Scientist: What surface does this minibinder cover on its target, the deoxyuridine 5'-triphosphate nucleotidohydrolase from Haloferax?

The target sequence is: MYRAGSFVAQHITPVSEDQVQPNGVDLTLDAILEQVESGRIGREGKTIGERRALDVSDPVTETYHLEPGGYVLQYAETVHIPEGHVGYIYPRSSLMRNSCMLNTAVWDAGYEGKGEGLLQVHHPIELERGARVAQIVLAEATHDDTYDGSYQGERTE

The 86-residue starting binder is: LTPEEKEAIELFREFRRHSRELAQLGKASKAMRKYLSDQQYELADIYHEIAAKYAGDPAQKKKGMQELIAILKGYIAMQKELLARN

Colleague: Mostly loops, where the target's Pro14, Pro59 and Val60 offer nonpolar surface, along with acidic side chains such as Asp58, Glu62 and, on a strand, Glu128. All the structures and outcomes here come from computation rather than experiment.

Scientist: What does F12L do, in the binder's first helix?

Colleague: The calculation disfavors it. The binder's Phe12 rests against the target's Val60, which leucine hardly reaches, and the binder's Gln24 also loses contact with the target's Ser16. Leucine probably covers the valine less well than the ring does.

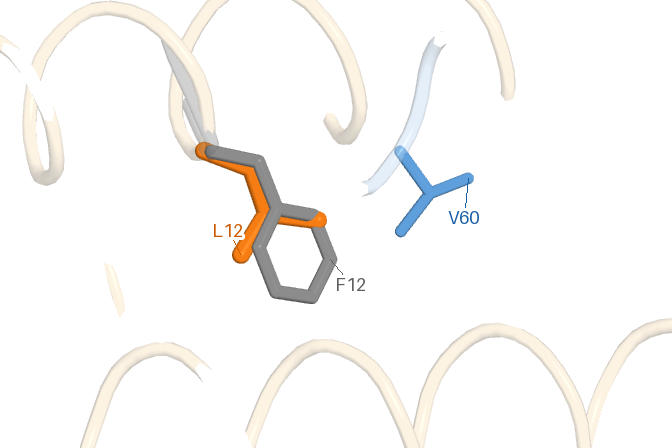
F12L beside the target's Val60, with the old side chain gray, the new one orange and target residues blue. Throughout, dashed lines are the polar contacts of just the one model drawn; a bond that most other predictions lack is treated as absent in the text.

Scientist: And Y47H, in the second helix?

Colleague: It is strongly disfavored. The binder's Tyr47 also lies against the target's Val60, and with histidine no reliable binding arrangement is predicted. A smaller, more polar ring may be a poor partner for valine.

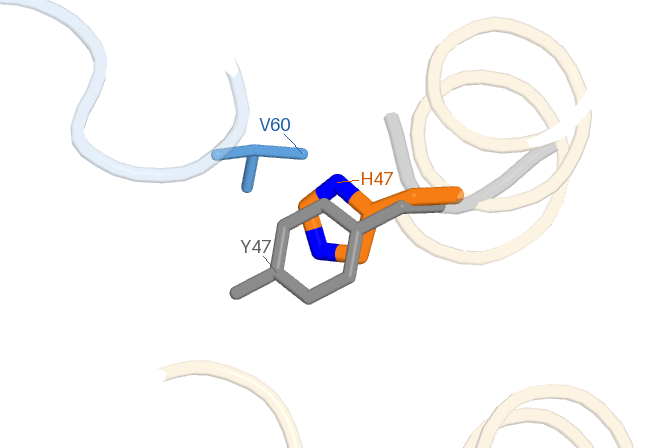
Y47H overlaid on the earlier design's pose, with the target's Val60.

Scientist: What about Y47M?

Colleague: That is heavily disfavored too. Methionine is nonpolar, yet the binder again cannot be placed with confidence. I infer that covering the target's Val60 takes something like tyrosine's broad, rigid ring.

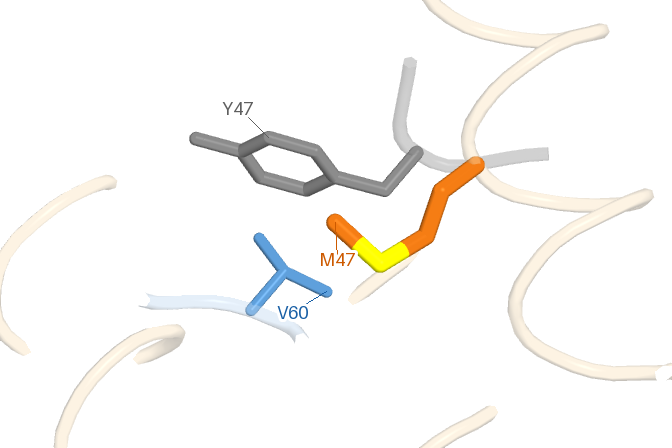
Y47M superimposed on the earlier pose, next to the target's Val60.

Scientist: How does G26Y fare, in a binder loop?

Colleague: The calculation disfavors it by a wide margin. The binder's Gly26 only grazes the target's Glu17, and the tyrosine design has no dependable pose. The loop may need glycine's backbone freedom, or lack room for a ring.

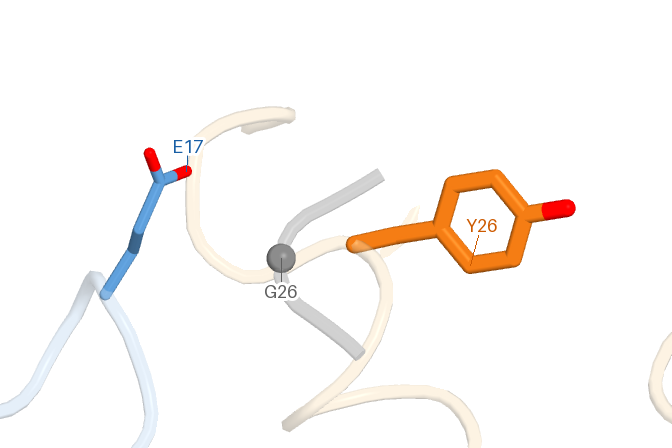
G26Y laid onto the earlier pose, near the target's Glu17.

Scientist: Back in the first helix, what comes of R16S?

Colleague: It comes out disfavored. The binder's Arg16 forms salt bridges with the target's Glu62 and Glu128 and hydrogen bonds to the backbone of Thr61 and Arg129. Short, neutral serine merely brushes the target's Ser57, Asp58 and Pro59. The binder shifts, its His48 loses a hydrogen bond to the target's Asp58, and its Gln24 leaves the target's Ser16.

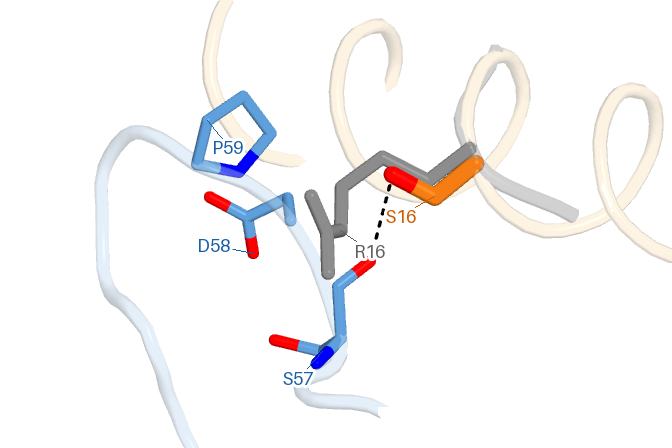
R16S with the old binder laid onto the new pose, showing the target's Ser57, Asp58 and Pro59.

Scientist: And R16H?

Colleague: Strongly disfavored, with no trustworthy placement of the binder. Histidine is shorter than arginine and mostly uncharged, so it presumably cannot bridge the two target glutamates.

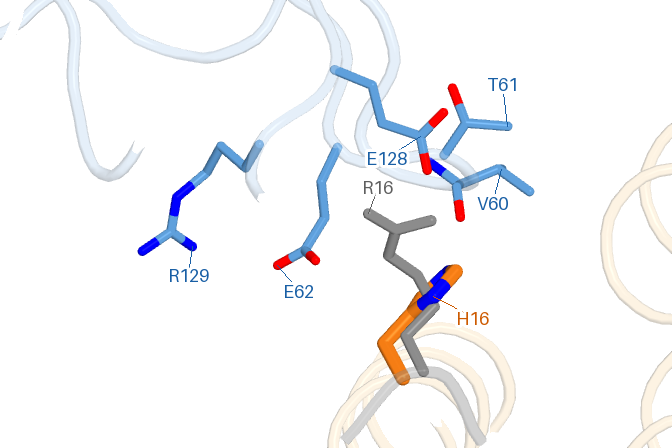
R16H overlaid on the earlier pose, with the target's Thr61, Glu62, Glu128 and Arg129.

Scientist: What does R16Y give?

Colleague: Another design the calculation sharply disfavors. Arginine's polar network gives way to no convincing pose, which suggests that bulk cannot replace a flexible, positive side chain. The starting binder remains the current lead.

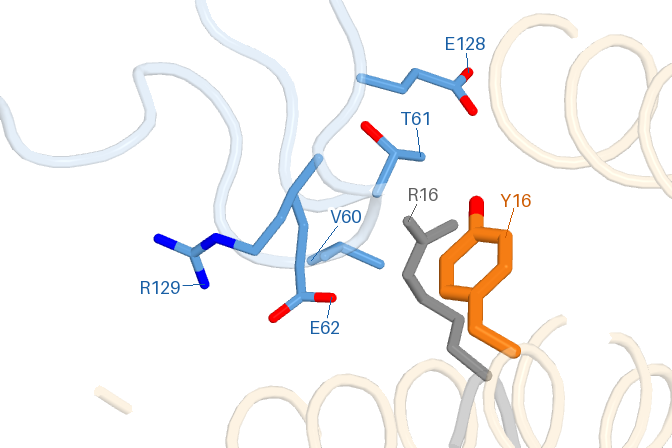
R16Y among the target's Thr61, Glu62, Glu128 and Arg129.

Scientist: How about Q40F, in the second helix?

Colleague: The calculation favors it, and it becomes the current lead. The binder's Gln40 scarcely meets the target's Glu128, whereas Phe40 settles against Thr61, whose methyl group suits a nonpolar neighbor. That apparently outweighs a cost at the binder's Arg16, which loses its salt bridge to Glu62 and its packing against both target glutamates.

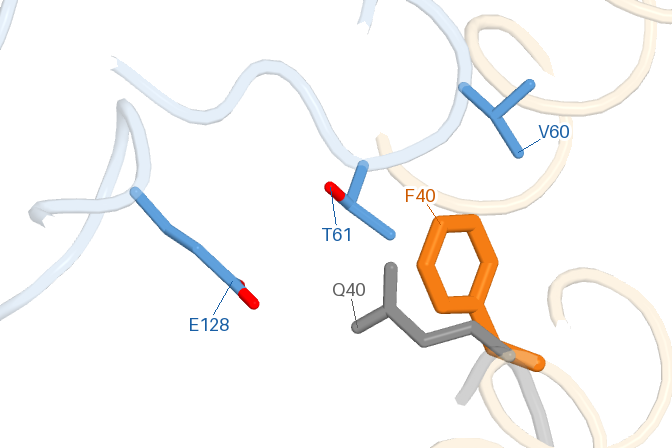
Q40F with the target's Val60, Thr61 and Glu128.

Scientist: With Phe40 carried forward, what does R33H do in the same helix?

Colleague: It is neither favored nor disfavored, so arginine stays. The binder's Arg33 has a salt bridge to the target's Asp18, while histidine makes no lasting contact. The binder's Arg16 gains packing against the target's Thr61, which may compensate, or the bridge may simply contribute little.

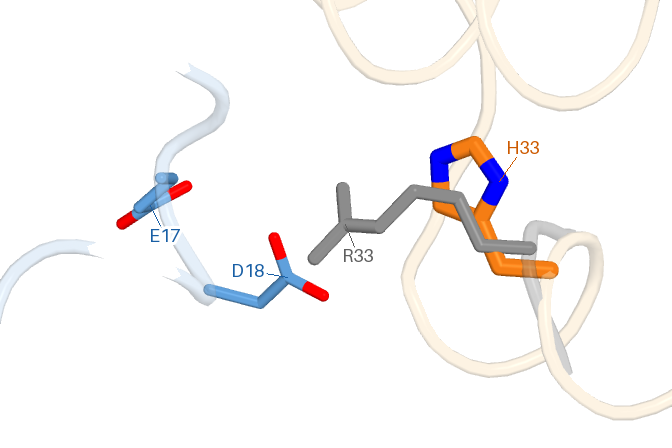
R33H near the target's Glu17 and Asp18.

Scientist: And R13E, in the first helix?

Colleague: The calculation is about indifferent, and the current lead stands. The binder's Arg13 skims the target's Pro59 and Glu62, and glutamate puts a like charge near Glu62. Any repulsion may be offset by the binder's Arg16, which regains its Glu62 salt bridge, Glu128 packing and hydrogen bond to the Arg129 backbone.

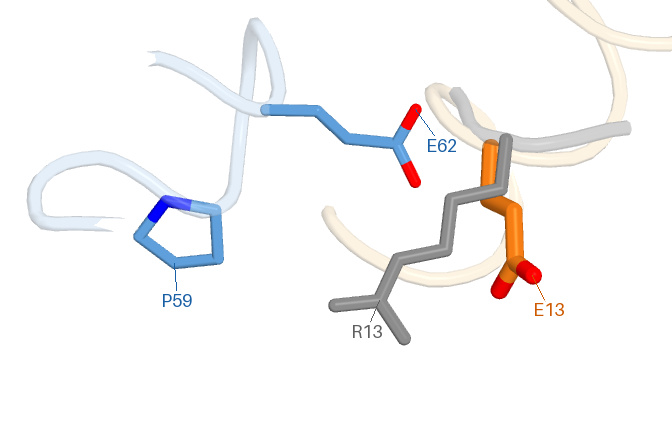
R13E beside the target's Pro59 and Glu62.

Scientist: Further along that helix, what happens with Q24I?

Colleague: It is strongly favored and joins Phe40 in the current lead. The binder's Gln24 lies against the target's Pro14 and Ser16, while isoleucine keeps only Pro14, a good match for a hydrocarbon side chain. Elsewhere, the binder's Arg20 gains hydrogen bonds to the target's Ser16 and Gln19, and the binder's Arg16 gains contact with Thr61. Part of the benefit may therefore be indirect.

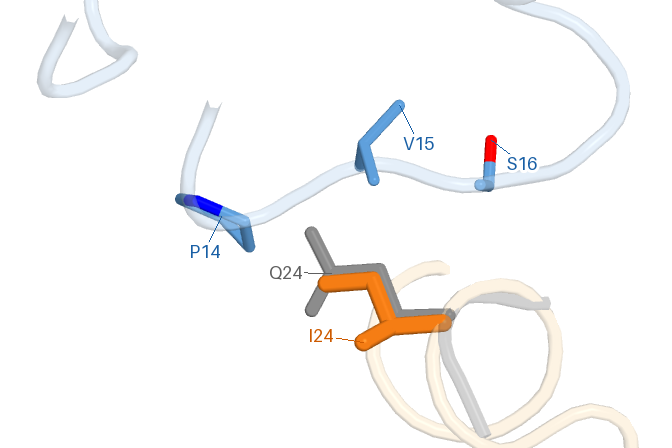
Q24I with the target's Pro14, Val15 and Ser16.

Scientist: What does R16K do on that background?

Colleague: This substitution is favored, so Lys16 enters the current lead. Here the binder's arginine holds only the target's Thr61 and Glu128. Lysine forms salt bridges with both Glu62 and Glu128 and hydrogen bonds to the backbone of both Thr61 and Arg129, so its compact charged tip seems to fit better. The binder's Tyr41 and His48 also gain packing against the target's Thr61 and Val60, respectively, though its Arg33 no longer packs against Glu17.

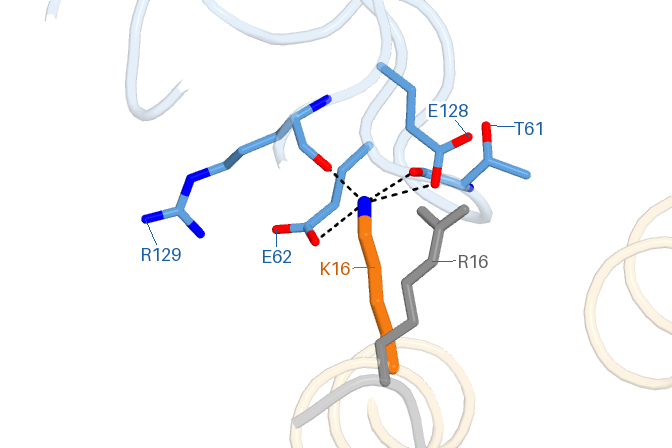
R16K among the target's Thr61, Glu62, Glu128 and Arg129.

Scientist: How does I24M compare?

Colleague: The calculation disfavors it. Methionine still meets the target's Pro14, but the binder's Arg20 loses its hydrogen bond to the target's Ser16. A flexible, unbranched chain may support that neighborhood less well.

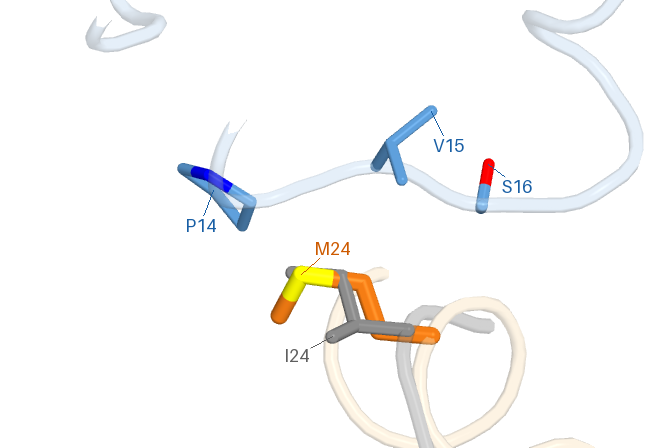
I24M beside the target's Pro14, Val15 and Ser16.

Scientist: And F12I?

Colleague: It comes out roughly level, so Phe12 is kept. Isoleucine preserves the contact with the target's Val60, and the binder's Ile9 joins in, while its Tyr41 loses packing against the target's Thr61. A ring thus seems dispensable if the valine stays covered, although the leucine design has a different background, which limits comparison.

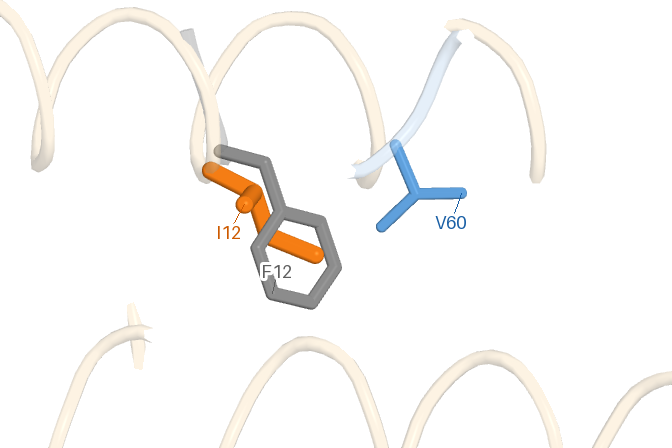
F12I next to the target's Val60.

Scientist: What is the outcome of K16Y?

Colleague: It is heavily disfavored. Lysine's salt bridges and backbone hydrogen bonds vanish, the binder shifts, and tyrosine makes only glancing contact with the target's Glu62, Arg129 and Gly130. This again points to a need for positive charge.

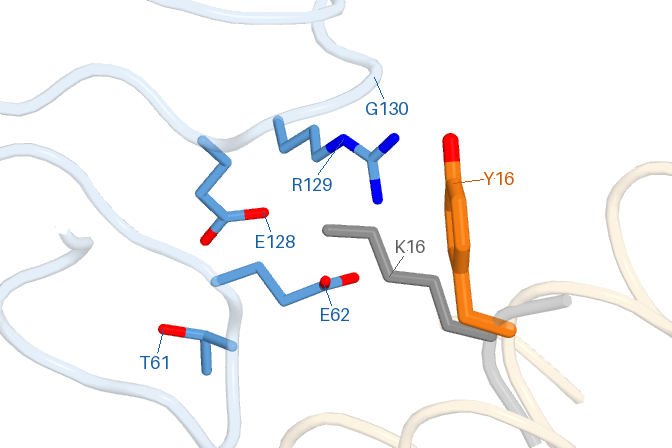
K16Y with the target's Thr61, Glu62, Glu128, Arg129 and Gly130.

Scientist: What about I24Q, which restores the starting residue?

Colleague: The reversal is disfavored. Glutamine retains contact with the target's Pro14, but the binder's Arg20 loses its hydrogen bonds to the target's Ser16 and Gln19 and its salt bridge with Glu77. That supports a link between binder positions 24 and 20.

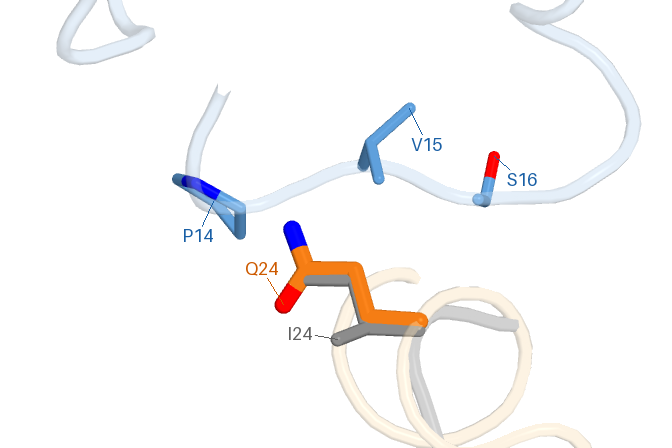
I24Q near the target's Pro14, Val15 and Ser16.

Scientist: How does F12W fare?

Colleague: The calculation strongly disfavors it. Tryptophan sits against the target's Val60 just as phenylalanine does, so the contacts do not explain the result. The larger ring may be hard to accommodate.

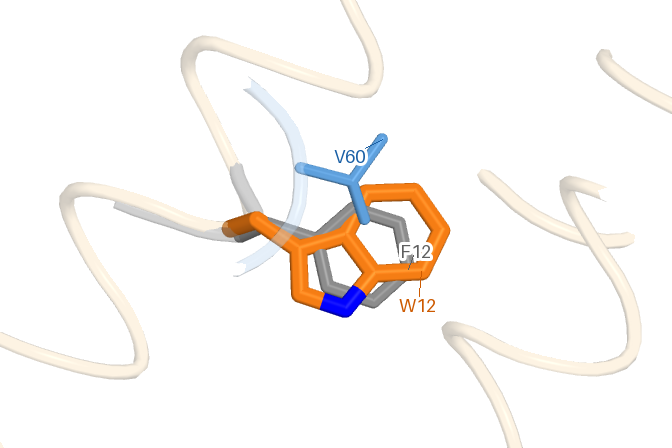
F12W beside the target's Val60.

Scientist: And I24L?

Colleague: The calculation has no clear preference, and Ile24 stays. Leucine extends the contact from the target's Pro14 to Val15 and Ser16 without evident benefit. Either branched nonpolar residue appears to serve.

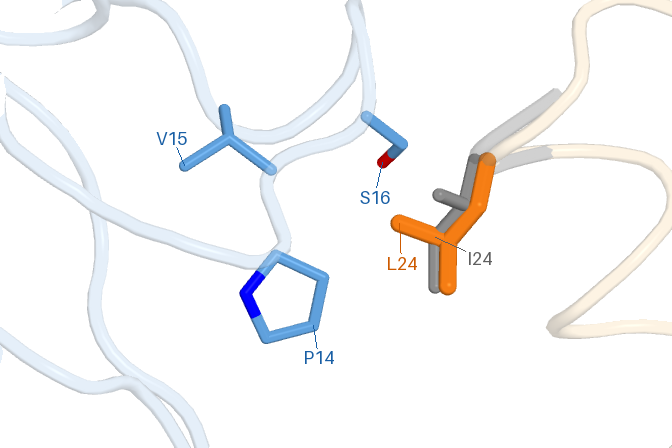
I24L with the target's Pro14, Val15 and Ser16.

Scientist: Which design ranks best overall?

Colleague: The one carrying Q40F, Q24I and R16K. It is strongly favored over the start, and its interface is predicted with confidence.

Its sequence is: LTPEEKEAIELFREFKRHSRELAILGKASKAMRKYLSDQFYELADIYHEIAAKYAGDPAQKKKGMQELIAILKGYIAMQKELLARN

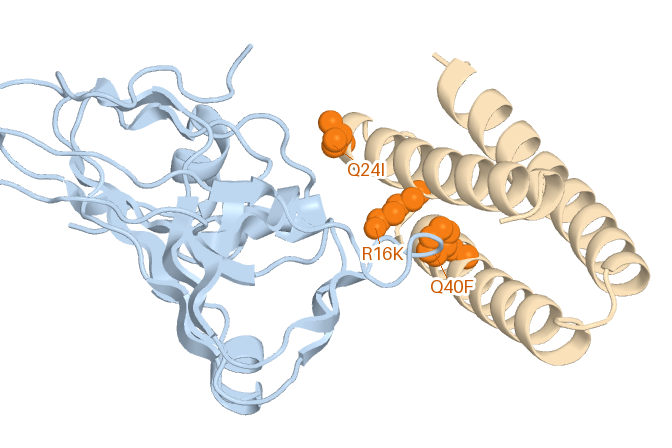
The whole final complex, with the target pale blue, the binder pale orange and the side chains changed by R16K, Q24I and Q40F as orange spheres.

Scientist: So what does this target want from a binder?

Colleague: The predictions favor a long, positive side chain at binder position 16, preferably lysine, to engage the target's Glu62, Glu128 and nearby backbone. They favor isoleucine or leucine at 24 against the target's Pro14, phenylalanine at 40 against Thr61, and, over Val60, tyrosine at 47 with phenylalanine or isoleucine at 12. The binder's Arg20, Tyr41 and His48 add modelled hydrogen bonds, though no substitution tests them directly, while positions 13 and 33 tolerate the changes tried.

The predictions argue against serine, histidine or tyrosine at binder position 16, histidine or methionine at 47, leucine or tryptophan at 12, glutamine or methionine at 24, and tyrosine in place of the loop's Gly26.